Designing a minibinder for a glycerophosphodiester phosphodiesterase

The starting design is a largely helical minibinder of 70 residues, with no well-defined placement on its target, a glycerophosphodiester phosphodiesterase from Lactobacillaceae. All structures and binding effects here are computed rather than measured, and they may be mistaken.

Target sequence: MKEVMNLTFKIFGHRGYPVRFPENSLEGFRYVATHGIYGAETDVQRTKDEQLVIMHDEWIDRTTNGRGMIKDYTLEELREFRLANGEPIPTLAEFLAVFVDTDIQIDIEFKTSFNRYLGIEAQTQRMVERAGLAQQTLYCSFNPDSLLEIHNIAPQMERALLVELPELPDWGRIHGIVDSLHTHQYLPDIQIPQRIWSVDDPKQMRAQLHLPYVDGLITNRFELAKDMVEREERLMRDV

Starting binder: MTFTKEDIREFLKENGYFMDEEELEYAYSLLYNYRFAEEFAEIFLKRYPDSKVPKEVLVEMARKFRKYLR

Each round makes one or more swaps in the template, meaning the best design so far.

Round 1 tries F36I in a binder loop, and the variant gains a great deal of predicted affinity. The binder now takes a definite position, with I36 against the target's E164, H184 and W197. A compact, branched hydrocarbon may fit there better than a phenyl ring, although F36 offers no reliable contacts for comparison. This variant becomes the template.

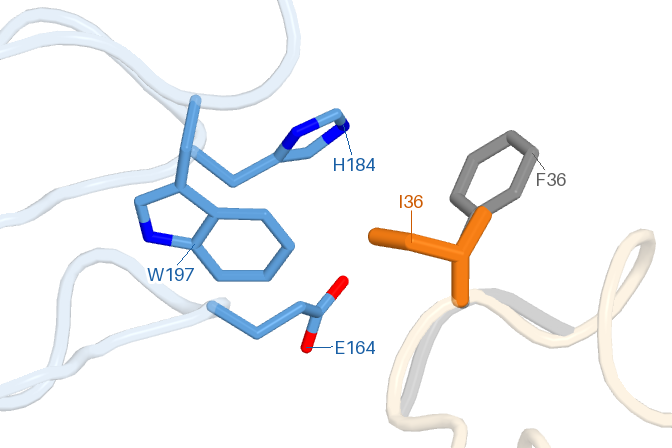
F36I beside target E164, H184 and W197, with the old binder laid onto the new pose, the old side chain gray, the new one orange and target residues blue. Only one of the repeated predictions is pictured each time, with dashes for its possible hydrogen bonds; some don't hold up in repeat predictions, and the text doesn't count them.

Round 2 tests Y34H in the same loop, and predicted binding is lower. Tyrosine hydrogen-bonds to target H56, D57 and R62. Histidine stays against these residues but loses the bond to H56, perhaps because it cannot match the reach of the tyrosine hydroxyl. Binder R35 also loses its hydrogen bond to target S113. The template keeps Y34.

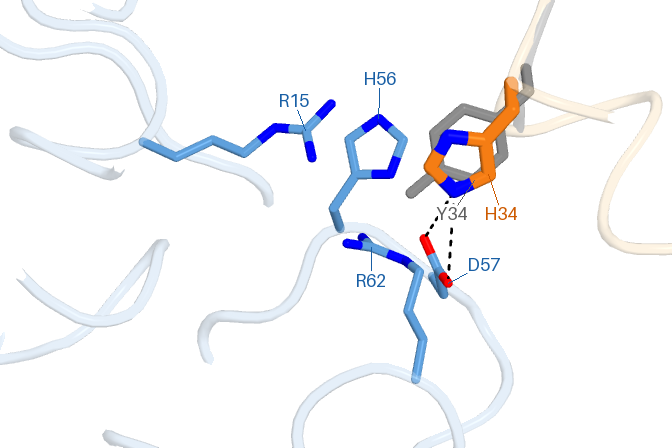
Y34H among target R15, H56, D57 and R62.

In round 3, the Y26N swap in helix 2 is predicted to hurt binding badly. Y26 rests against target W59, and with asparagine there the binder has no dependable placement. A small polar amide is probably a poor substitute for a ring beside tryptophan's broad surface. Y26 stays.

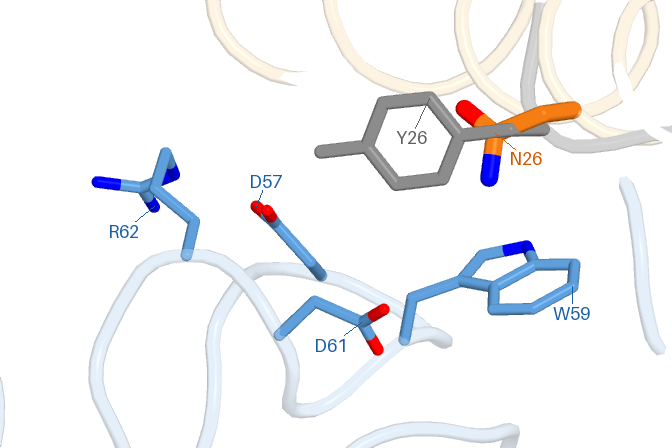
Y26N near target D57, W59, D61 and R62.

Round 4 combines E25R and I36T, and the variant is predicted to perform far worse than the template. Before the swaps, E25 in helix 2 touches target W59 and I36 sits by target W197; afterward, the binder's position is uncertain. Reversing a charge or making a nonpolar contact smaller and more polar could each be responsible. Neither swap is kept.

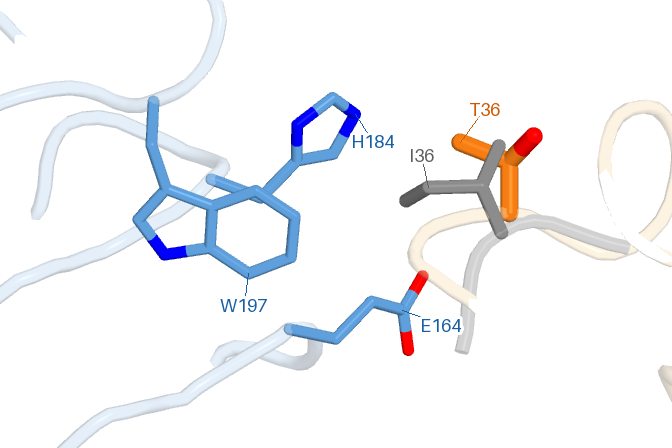
I36T beside target E164, H184 and W197, with the variant laid onto the earlier design's pose.

In round 5, the variant carrying Y28Q and R47H loses much of its predicted affinity. In helix 2, glutamine still touches target F114 but offers it no aromatic partner. In helix 3, R47 forms a salt bridge with target D61, which the shorter, mostly neutral histidine merely touches. Binder S29 also loses its hydrogen bond to target W59. The cost cannot be divided between the swaps, and both are dropped.

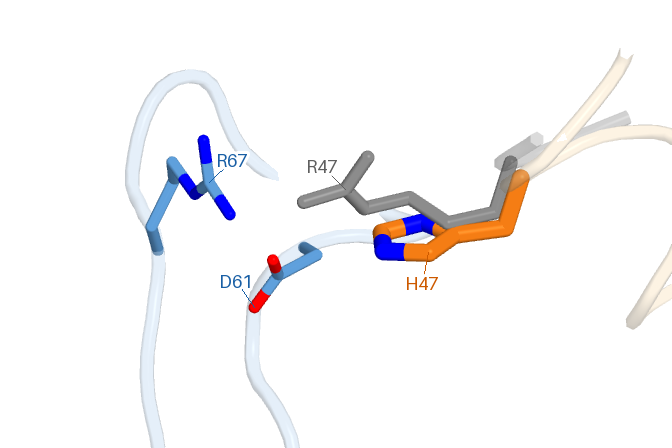
R47H with target D61 and R67.

Round 6 makes R66L in helix 4, and modelled binding is lower. Arginine forms a salt bridge with target E164 and lies against L165, whereas leucine makes no lasting contact. Binder R70 also loses its links to target S113 and D170. A long, positive side chain seems to suit this acidic spot, and R66 remains.

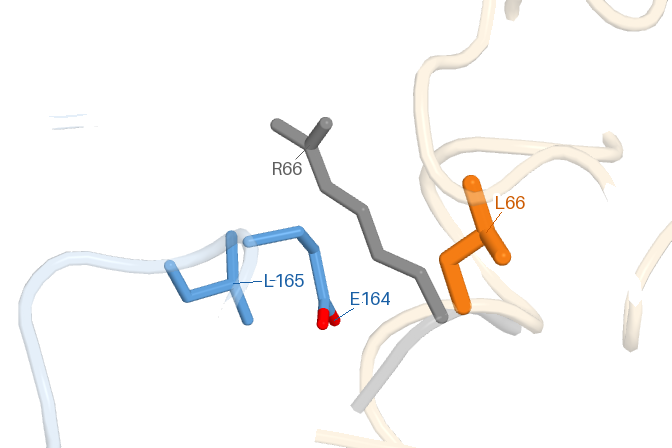
R66L with target E164 and L165.

In round 7, the Y28I swap is expected to hurt binding. Both side chains touch target F114, but nearby, binder S29 and R35 lose their hydrogen bonds to target W59 and S113, and I36 leaves target H184. Tyrosine's flat ring may seat helix 2 in a way that isoleucine cannot, an idea also consistent with round 5. Y28 is retained.

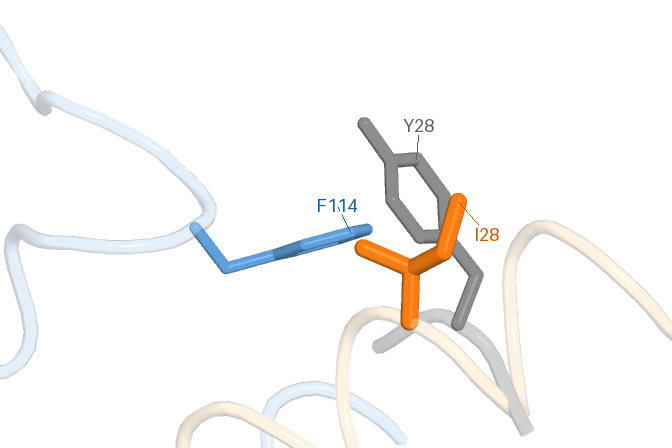
Y28I next to target F114.

Round 8 pairs E25K with R66D, and the variant is computed to fare far worse than the template. E25 touches target W59 and R66 pairs with target E164, but with both charges reversed the binder finds no settled position. Aspartate may repel E164, although lysine could contribute too. The template is unchanged.

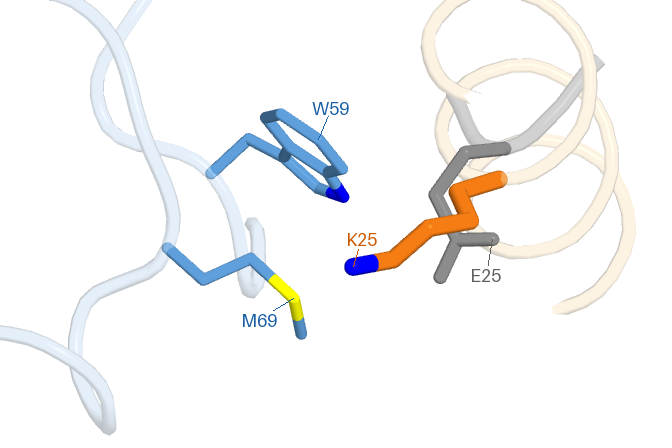
E25K near target W59 and M69.

In round 9, the N33D variant gains predicted affinity. Asparagine, at the end of helix 2, only grazes target H56, D57, E58 and K111. Aspartate settles against D57 and hydrogen-bonds to the backbone of E58, while its own backbone bonds to H56. A carboxylate is a good acceptor for a backbone NH, which may outweigh repulsion from the acidic D57 and E58. D33 joins I36 in the template.

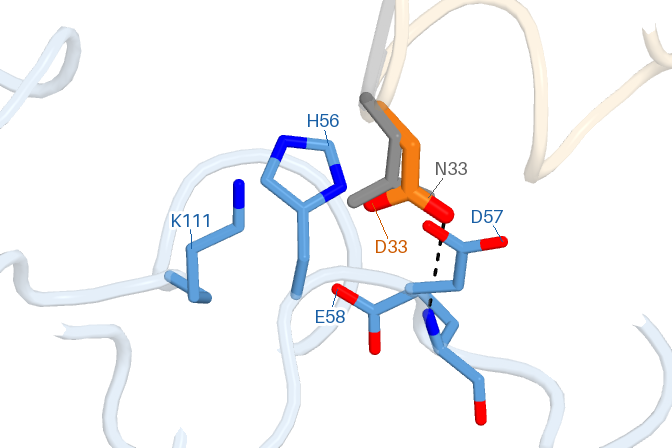
N33D among target H56, D57, E58 and K111.

Round 10 brings Y26F and Y34W, and predicted binding is far lower. Y26 lies on target W59 and Y34 hydrogen-bonds to target D57 and R62, but the variant cannot be placed reliably. Both swaps preserve aromatic character while removing a hydroxyl, and tryptophan adds bulk. Having rings at both positions is apparently not enough, and neither swap goes forward.

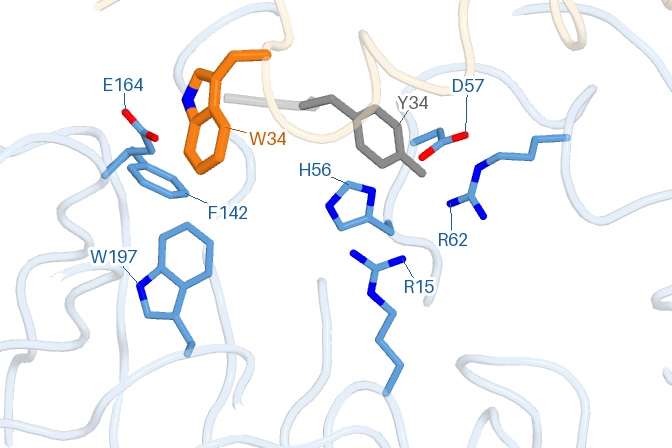
Y34W with nearby target residues, including H56, D57, R62 and W197.

In round 11, S29V and I43V together are predicted to help binding. In helix 2, serine touches target E58 and F114 and hydrogen-bonds to W59. Valine gives up that bond but nestles among E58, W59, M69 and F114, and the backbone of binder Y26 now bonds to W59. In helix 3, V43 meets target R62 just as isoleucine does. Filling the largely nonpolar site at position 29 is a plausible explanation, but neither swap is tested alone. Both enter the template.

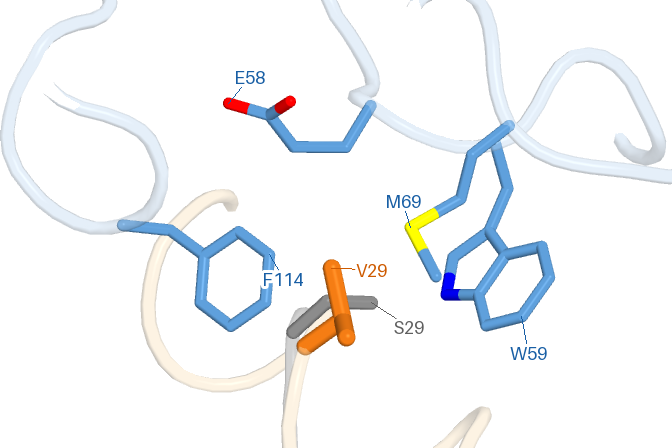
S29V among target E58, W59, M69 and F114.

Round 12 tries K52E and R70Q, and the variant is predicted to perform on par with the template. Loop position 52 makes no lasting target contact with either residue. At the binder's C-terminus, R70 forms salt bridges with target D145 and D170 and a backbone hydrogen bond to S113, while glutamine only brushes P169. The contacts do not explain why so little changes. The template stands.

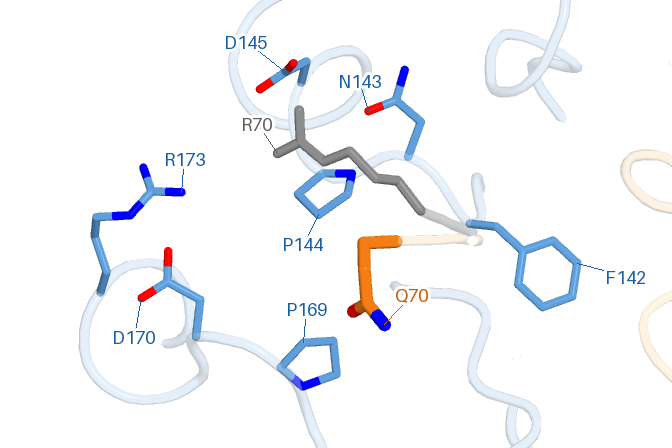
R70Q with nearby target residues, including D145, P169, D170 and R173.

In round 13, the variant with I8V and Y34H loses a great deal of predicted affinity. Position 8, in helix 1, has no steady hold on the target before or after. Histidine leaves tyrosine's site by target H56, D57 and R62 for F142 and E164, and binder D33 loses its bond to the E58 backbone. Round 2 suggests that Y34H contributes, but the larger loss could also reflect I8V or the changed template. Both swaps are discarded.

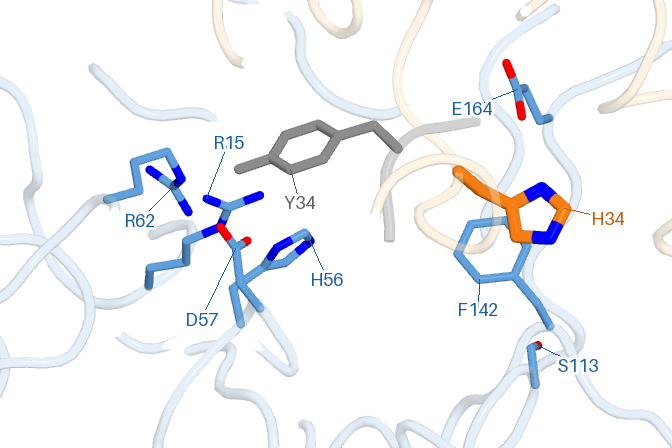
Y34H with surrounding target residues, including H56, D57, R62, F142 and E164.

Round 14 tests R70Q alone, and predicted binding is about steady. Glutamine rests on target P169 in place of arginine's salt bridges and backbone bond. Ion pairs at a mobile chain end may be worth little, and removing arginine may also relieve repulsion from target R173. The template keeps R70.

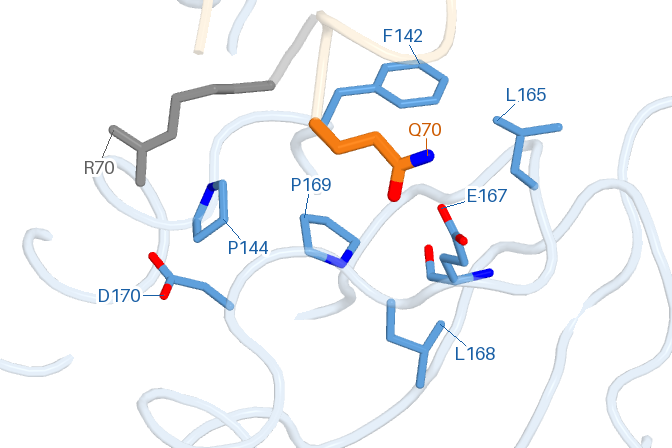
R70Q near target residues including P144, L165, P169 and D170.

In round 15, D33Y and I36K together are expected to hurt binding severely. D33 bonds to the backbone of target E58 and I36 lies against E164, H184 and W197; without them, the binder's placement becomes unclear. Tyrosine may be too bulky for the first site, and lysine may fit the second poorly despite the acidic E164. Their effects cannot be separated, and neither is adopted.

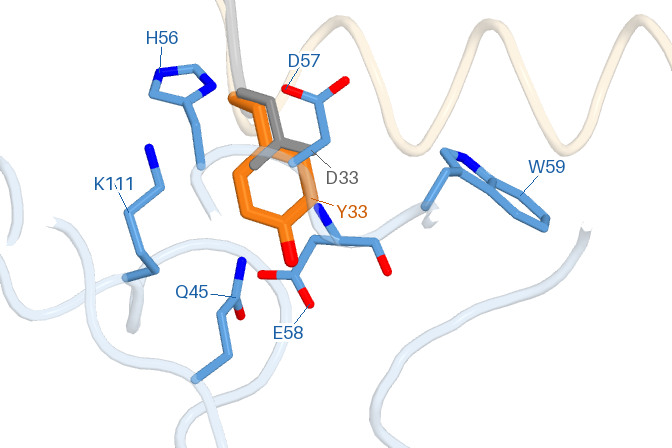
D33Y near target residues including H56, D57, E58 and K111, with the variant laid onto the earlier design's pose.

In round 16, the Y34R variant is predicted to do far worse than the template. Tyrosine lies against target H56 and D57 and hydrogen-bonds to D57 and R62, whereas arginine leaves the binder without a clear position. It might have paired with D57, but it lacks the ring and may be repelled by R62. Y34 stays.

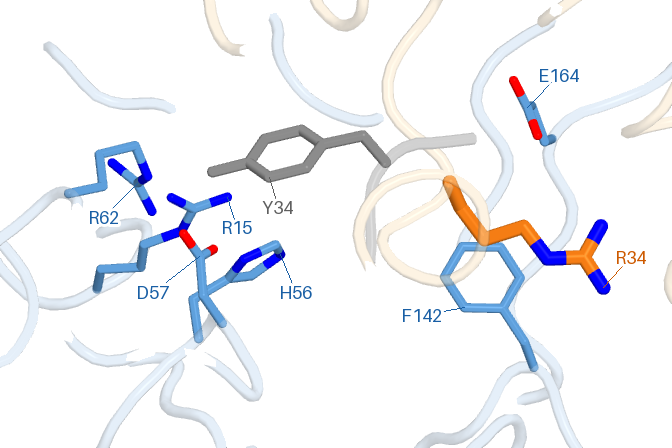
Y34R among target R15, H56, D57, R62, F142 and E164.

The best design is therefore the template from round 11, carrying S29V, N33D, F36I and I43V. It is predicted to bind far better than the start, with a well-defined modelled interface.

Final binder: MTFTKEDIREFLKENGYFMDEEELEYAYVLLYDYRIAEEFAEVFLKRYPDSKVPKEVLVEMARKFRKYLR

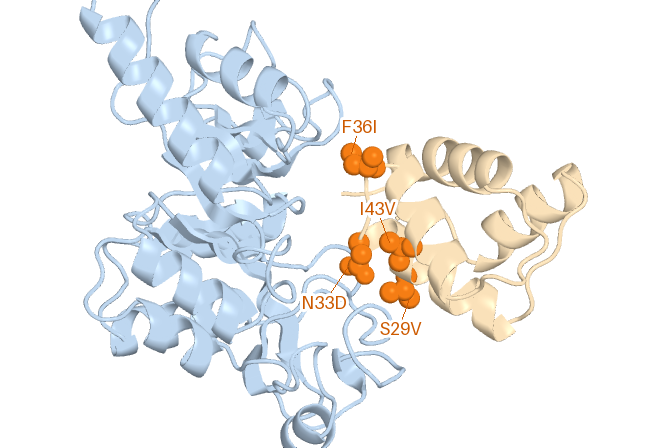
The final complex, with the target pale blue, the binder pale orange and side chains that differ from the start as orange spheres.

For this target, the predictions favor an interface built on the binder's helix 2 and the following loop. They favor a branched nonpolar isoleucine at 36 against target H184 and W197, tyrosine at 34 against H56, D57 and R62, and aspartate at 33 to bond with the backbone of E58. Tyrosines at binder positions 26 and 28 cover target W59 and F114, and valine at 29 touches both, though its benefit is seen only together with V43.

Farther out, the predictions favor binder R66 opposite target E164 and, less certainly, binder R47 opposite target D61, while position 70 tolerates glutamine. They argue against phenylalanine at 36, histidine or arginine at 34, leucine at 66, and losing the rings at 26 and 28. Polar residues at 36 and positive ones at 25 also look risky, but that evidence comes only from paired swaps.